# Exploring substitutions in a minibinder for a recombinase zinc beta ribbon protein

The target was the recombinase zinc beta ribbon domain-containing protein from Selenomonas ruminantium.

Target sequence: MVYQCNNKFAGAKKCTTPHLTETEIKKAFVKVVNKLLEGKTDMLENIRLVREQICDTADLEAESRRLMEEMNMLSDRVQKCISENARIAQDQTDYQKRYDELVSRYEATKDRHDEVVRLIKARHAKSERLDGFSQALTAQSESLTKFDAGLWGTLVDFMTVYSKEDISVTFKDGTEIHIS

Starting minibinder, 94 residues: MTLEELKARARELNPDADNIEVVEVSEESEEEVLARLYHDGELVAEVIREDGFSVRVIGEGNAAAIVLIDGFAYIVDVKDGGIIVDLGPVEDLQ

Here is the predicted structure of the unmutated complex.
Amino acid sequence: MVYQCNNKFAGAKKCTTPHLTETEIKKAFVKVVNKLLEGKTDMLENIRLVREQICDTADLEAESRRLMEEMNMLSDRVQKCISENARIAQDQTDYQKRYDELVSRYEATKDRHDEVVRLIKARHAKSERLDGFSQALTAQSESLTKFDAGLWGTLVDFMTVYSKEDISVTFKDGTEIHIS
Amino acid sequence: MTLEELKARARELNPDADNIEVVEVSEESEEEVLARLYHDGELVAEVIREDGFSVRVIGEGNAAAIVLIDGFAYIVDVKDGGIIVDLGPVEDLQ
Repeated sequence: MVYQCNNKFAGAKKCTTPHLTETEIKKAFVKVVNKLLEGKTDMLENIRLVREQICDTADLEAESRRLMEEMNMLSDRVQKCISENARIAQDQTDYQKRYDELVSRYEATKDRHDEVVRLIKARHAKSERLDGFSQALTAQSESLTKFDAGLWGTLVDFMTVYSKEDISVTFKDGTEIHIS
Repeated sequence: MTLEELKARARELNPDADNIEVVEVSEESEEEVLARLYHDGELVAEVIREDGFSVRVIGEGNAAAIVLIDGFAYIVDVKDGGIIVDLGPVEDLQ
């Protein structure tokens, strides 16, 4: 008789090497979602609070508007600086210093504005993910009895397998459920 | 998701993998081992035909695969001797 782990105990670490089948992925998902549903009400309230407090963009949007106004003002000043130099004889070294200072301020303001816009987009994206998660969790009124691929895509961030007895699932809201 | 989107996401999730293997599980082949995943020339994992597909970890290097099966796709990473299912299943829309 030939065993794949023929040295019964010499291969113990090798016999615990992670090996994960599609069927095991699907079964683990059903188990963790049902555990998630046990805490559904508290989880939905926590997500609502996170969306209100962390994904709020009101201050960033106000800053974006302020920076846009400043860019418009600086652009206007640059144009006036150029026009004045074309019409009025003046020290060209002094003109160049004023021009360079205005352009430098414009570019710094634009860089800040671009960053604020990125932050707004990131918070909207996070809010959208959390909204989709909340809607899917709310719609699931009963325990799962079988795998659902659409629900996986809405709820699960990733699954980590360290061994057949050490599986964890991280959901899109950051909740982690360990099974086995 | 399209294959190009899947590859981009897999690279983002495992930037240290040498390659993102695309593994198609088809009925046209009887091969048990569908792909071998390597890192720096060392075998790290195998994708095998079992219960759909399965991933068997052999080494501790970083590797990644996109597994296409029955019109669905999975992104599976192998890192530090563990398996991470980063995505799946989602419809494979090309």

All structures and binding changes here came from a model's predictions of each variant's interface, not from measurements.

## Round 1: V85W

V85, on the binder's strand 7, sat against target I25, W152 and M159 and shared a backbone hydrogen bond with M159. Tryptophan here was predicted to impair binding.

W85 kept that bond and touched target I25 and V161, but the binder shifted and its strand 4 lost backbone bonds to target P18 and L20. The indole was probably too bulky for the site.

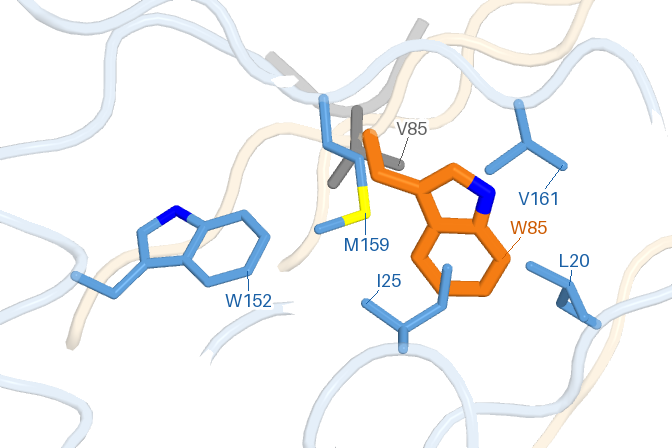
V85W, with the old side chain in gray, the new one in orange and target residues including I25, W152 and M159 in blue. Each close-up shows one of several predicted models, with close polar atoms joined by dashes; the description keeps to bonds found in a majority of the models.

## Round 2: V55L/R56Q/I84M/P89R

On binder strand 4, V55 paired its backbone with target L20, and R56 touched target H19. On strand 7, I84 met target F158, while P89 rested on target F147, A149 and W152. The predicted effect was strongly negative.

The model could not place the binder reliably. A charged arginine may have suited proline's nonpolar surroundings poorly, though any of the four substitutions could have contributed.

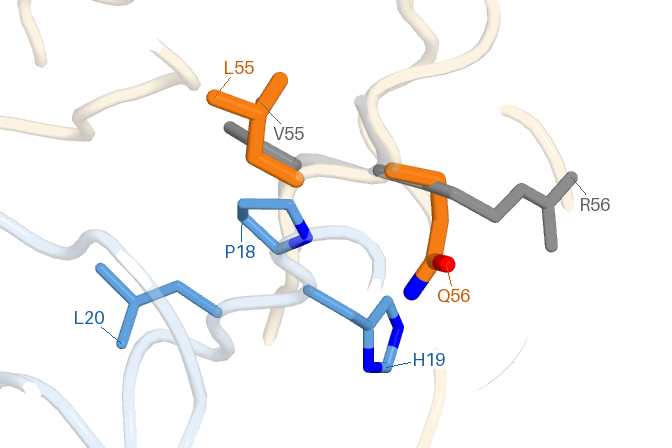
R56Q and V55L, laid onto the earlier pose beside target P18, H19 and L20.

## Round 3: D51I

The binder's loop residue D51 lay against target T21 and T23. Swapping it for isoleucine was predicted to impair binding severely.

No dependable binding arrangement emerged. Two threonines offer hydroxyl groups, which plausibly suit a small polar neighbor better than a branched hydrocarbon.

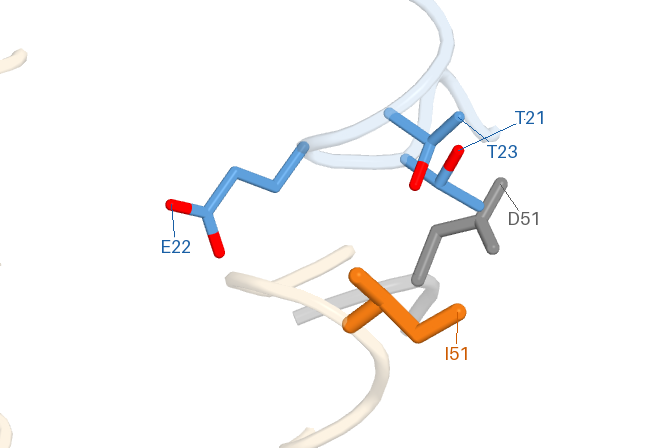
D51I next to target T21, E22 and T23.

## Round 4: D51R/S54A/V55I/I58K

Binder D51 and S54 both touched target T21, and S54 hydrogen-bonded to target H19. V55 paired with target L20, while the loop residue I58 grazed target T17. Together, the substitutions had a negative predicted effect.

The binder docked differently, with R51 on target Y162, A54 on target T160, I55 just reaching target M159 and K58 without a lasting partner. Disturbing the polar contacts may have weakened the original arrangement.

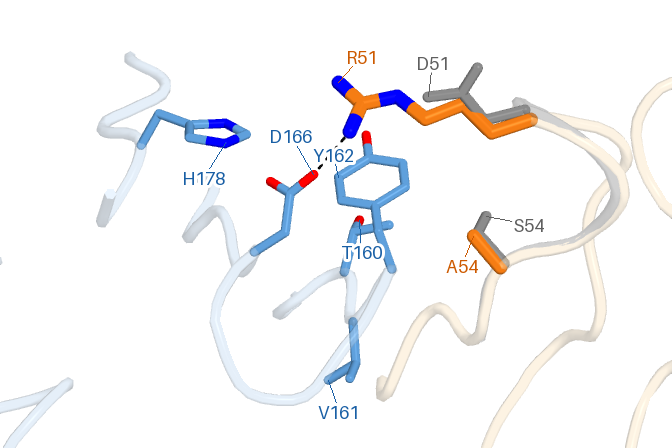
D51R and S54A near target T160 and Y162, with the old binder laid onto the new pose.

## Round 5: G52P/V55I/F72W/I84Q

The binder's loop residue G52 brushed target E22, and F72 on strand 6 touched target A149. V55 and I84 met target L20 and F158, respectively. This combination was predicted to impair binding greatly.

The binder's position became uncertain. Proline restricts the backbone far more than glycine and might have strained the loop, but it was never tested alone.

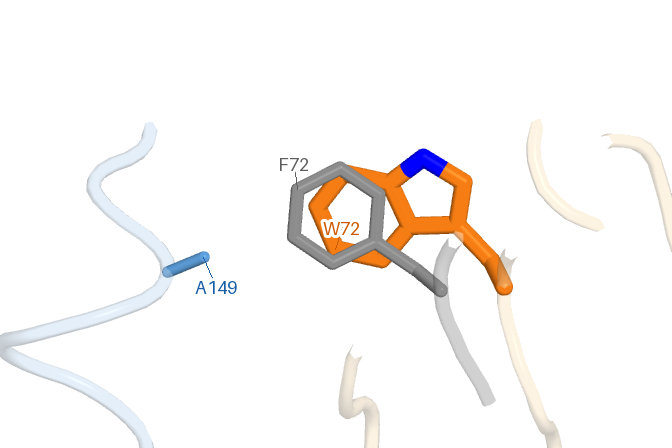
F72W, overlaid on the earlier pose near target A149.

## Round 6: D51Y/F53Y/Y74V/I83W

Binder D51 touched target T21 and T23, while F53 and Y74 each touched and hydrogen-bonded to target E22. I83, on strand 7, lay on target P18 and L20 and paired with target V161. The predicted effect was sharply negative.

No trustworthy complex resulted. Enlarging three side chains while shrinking another may have disrupted the fit in several places.

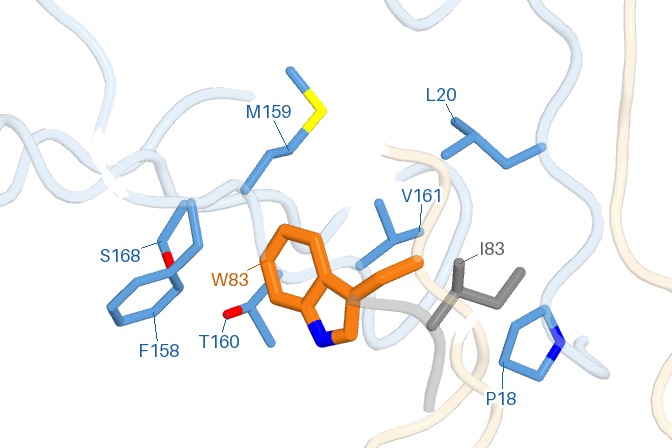
I83W, laid onto the earlier pose among target residues including P18, L20 and V161.

## Round 7: I83V

This substitution trimmed one carbon from the binder side chain resting on target P18 and L20. It was predicted to impair binding severely.

The model no longer settled on a placement. Since valine and isoleucine both favor strands, lost nonpolar packing seemed a likelier cause than backbone preference.

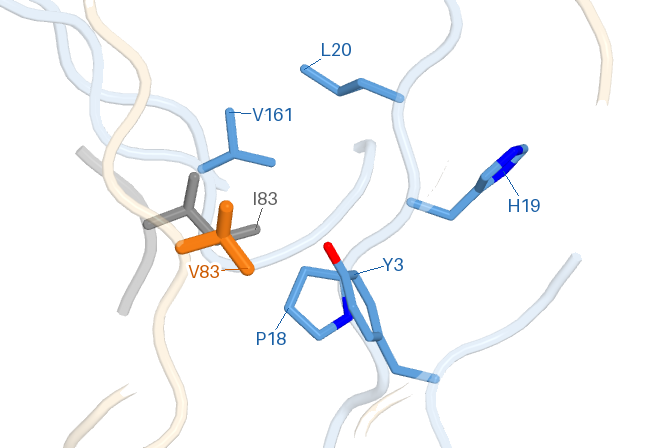
I83V beside target P18, L20 and V161.

## Round 8: F53Y/S54A/V85I/L87F

Binder F53 contacted target E22, and S54 hydrogen-bonded to target H19. V85 nestled among target I25, W152 and M159, while L87 only skimmed W152. The predicted effect was negative.

Most contacts survived, and binder D51 gained a hydrogen bond to target T23. However, A54 lacked the hydroxyl for bonding to target H19, one possible cost among four simultaneous changes.

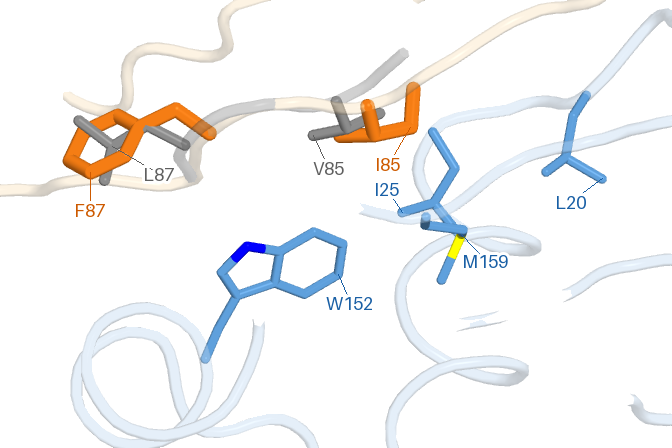
V85I and L87F with target I25, W152 and M159.

## Round 9: F53R

F53, on binder strand 4, lay against target E22 and shared a backbone hydrogen bond with it. Arginine in its place had a strongly negative predicted effect.

A positive charge near glutamate might have offered a salt bridge, but no reliable complex appeared. The phenyl ring's packing was probably worth more.

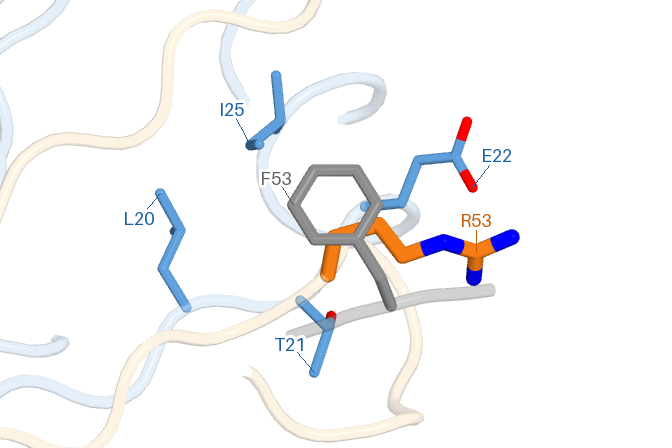
F53R, superimposed on the earlier pose near target T21, E22 and I25.

## Round 10: F53I

The same binder ring beside target E22 was next replaced with isoleucine. The model predicted that this would greatly impair binding.

Docking was again uncertain, suggesting that the position needed a flat aromatic shape as well as hydrophobicity. The starting design remained the running best.

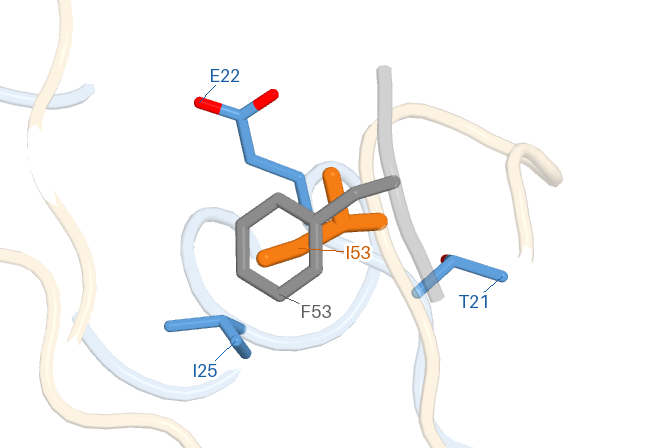
F53I, laid onto the earlier pose by target T21, E22 and I25.

## Round 11: V55A

V55, on binder strand 4, met target L20 through a backbone hydrogen bond. Shortening it to alanine was predicted to improve binding greatly, and this variant became the running best.

A55 kept the bond. The new contacts arose elsewhere, between binder L13 and target F158 and between binder L87 and target A149. A smaller side chain may have let the binder settle differently, but the local contacts did not explain the gain.

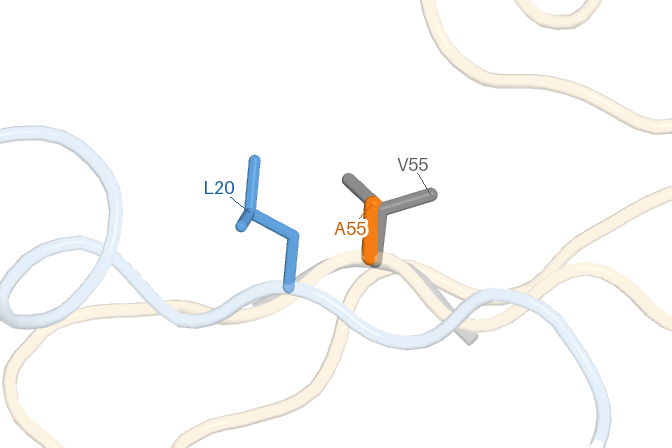
V55A beside target L20.

## Round 12: G59S

G59 occupied a binder loop with no consistent target contact. With serine there, the predicted effect was roughly neutral.

S59 found no regular partner either, which probably explained the indifference. The substitution was not carried forward.

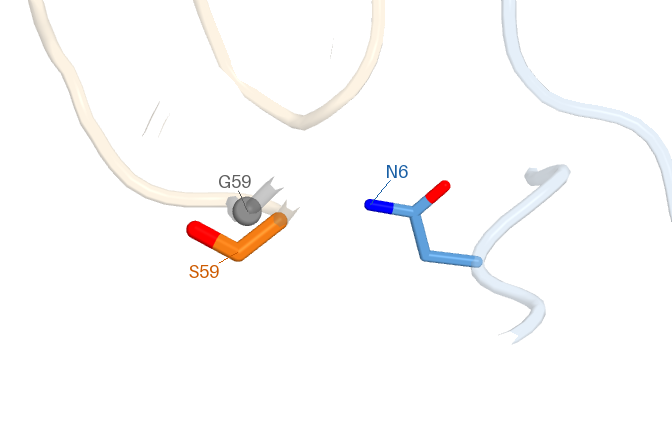
G59S shown with target N6.

## Round 13: A55V/Y74F/G82K/V85I

Binder A55 paired with target L20, and Y74 on strand 6 touched target E22 and I25, hydrogen-bonding to E22. On strand 7, G82 grazed target V161, and V85 touched target I25 and W152. The predicted effect was positive, so all four substitutions entered the running best.

K82 now lay along target T160 and Y162, I85 added side-chain contact with target M159, and binder I83 packed against target V161. V55 kept the backbone bond. F74 still touched target E22 without a hydrogen bond, and binder D70 sat near that like-charged glutamate.

Fuller packing along strand 7 plausibly outweighed these costs, though no substitution could be credited alone. The return to V55 showed that alanine was not essential in this setting.

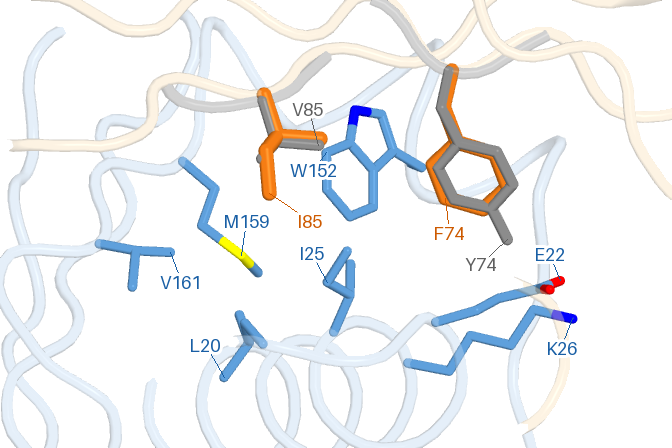
V85I and Y74F among target residues including E22, I25, W152 and M159.

## Round 14: F53L/R56E/I85F/L87H

Binder F53 and R56 touched target E22 and H19, respectively. I85 contacted target I25, W152 and M159, and L87 now covered target F147, A149 and W152. Changing all four was predicted to impair binding severely.

No convincing placement remained. Losing the ring at 53 and adding bulk at 85 echoed earlier setbacks, and histidine may have been too polar for leucine's site.

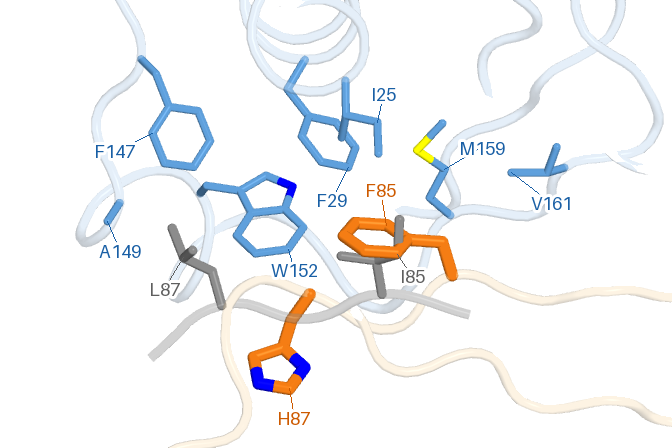
I85F and L87H near target I25, F147, W152 and M159.

## Round 15: G81I

G81, in the binder loop just before strand 7, made only glancing contact with target P18. For isoleucine, the predicted effect was large and negative.

The binder could not be positioned with confidence, and so faint a contact hardly explained why. The loop may have relied on backbone angles that glycine adopts easily and isoleucine resists.

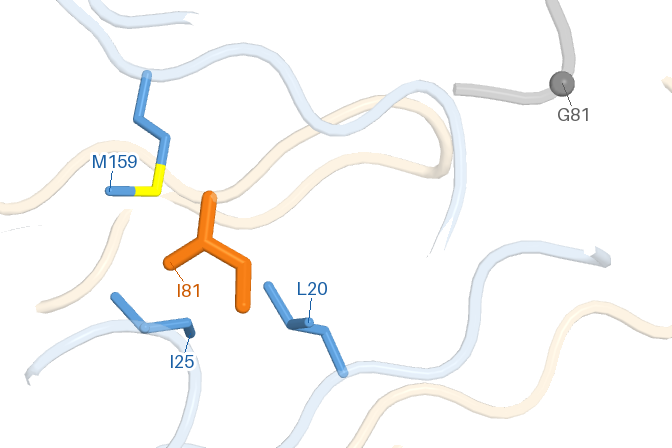
G81I, overlaid on the earlier pose with target L20, I25 and M159.

## Round 16: I83Q/I85A/D86Y/L87F

Along binder strand 7, I83 touched target P18 and V161, while I85 and L87 covered the nonpolar surface around target W152. D86 hydrogen-bonded to that tryptophan. These substitutions were predicted to impair binding greatly.

The binder shifted. Q83, A85 and Y86 made only faint contacts, although F87 still met target W152 and F74 reached target I25. Binder R9, L13 and E50 lost interactions with target D157, F158 and H19, respectively. Removing both isoleucines probably loosened the strand's hold.

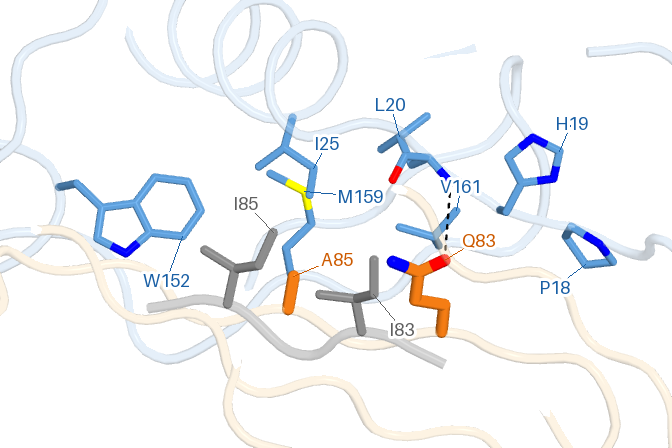
I85A and I83Q with target P18, I25, M159 and V161.

## Round 17: I69V

I69, on binder strand 5, rested against target E22. Valine was predicted to leave binding essentially unchanged, and the running best kept isoleucine.

V69 scarcely reached target E22, but binder D70 was also no longer close to that charge. Reduced packing and reduced repulsion may have offset each other.

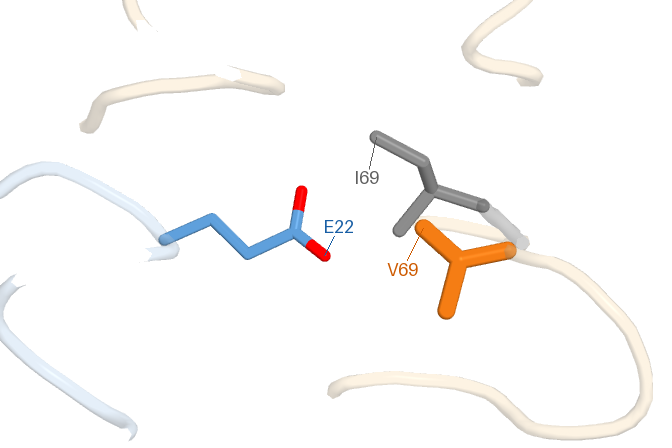
I69V beside target E22.

## The final design: Y74F/G82K/V85I

The overall best came from round 13. With position 55 back at valine, it differed from the start by three substitutions, which together were predicted to improve binding greatly. Its interface was modelled with confidence.

Final sequence: MTLEELKARARELNPDADNIEVVEVSEESEEEVLARLYHDGELVAEVIREDGFSVRVIGEGNAAAIVLIDGFAFIVDVKDGKIIIDLGPVEDLQ

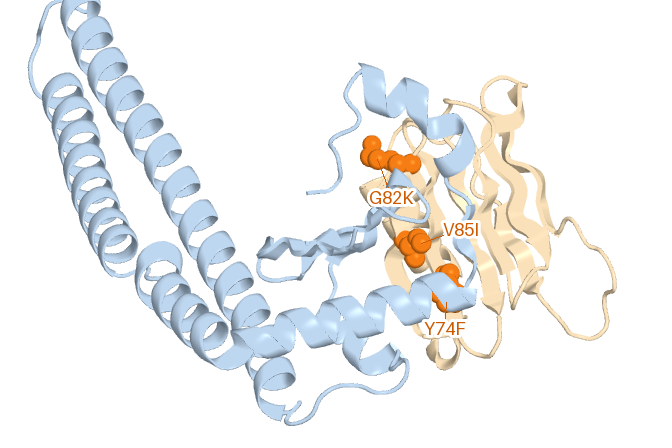
The whole final complex, with the target in pale blue, the binder in pale orange and the Y74F/G82K/V85I side chains as orange spheres.

## What this target wants from a binder

The predictions favored two stretches of backbone pairing. Binder positions 53, 55 and 57 bonded to target E22, L20 and P18, while positions 83 and 85 bonded to target V161 and M159.

On strand 7, they favored closely fitted aliphatic side chains: I83 against target P18 and V161, I84 against target F158, I85 among target I25, W152 and M159, and L87 over target F147, A149 and W152. Valine appeared too small at 83 and tryptophan too large at 85. Binder K82 extended the interface to target T160 and Y162, though its own contribution was never isolated.

Around strand 4, the preferred pattern was phenylalanine at 53, alanine or valine at 55, and polar E50, D51 and S54 facing target H19, T21 and T23. Larger residues at 55 appeared only in unfavorable combinations.

The predictions argued against arginine or isoleucine at binder position 53, and against isoleucine in place of the loop residues D51 or G81. Even a glycine at the fringe of the interface could be worth preserving.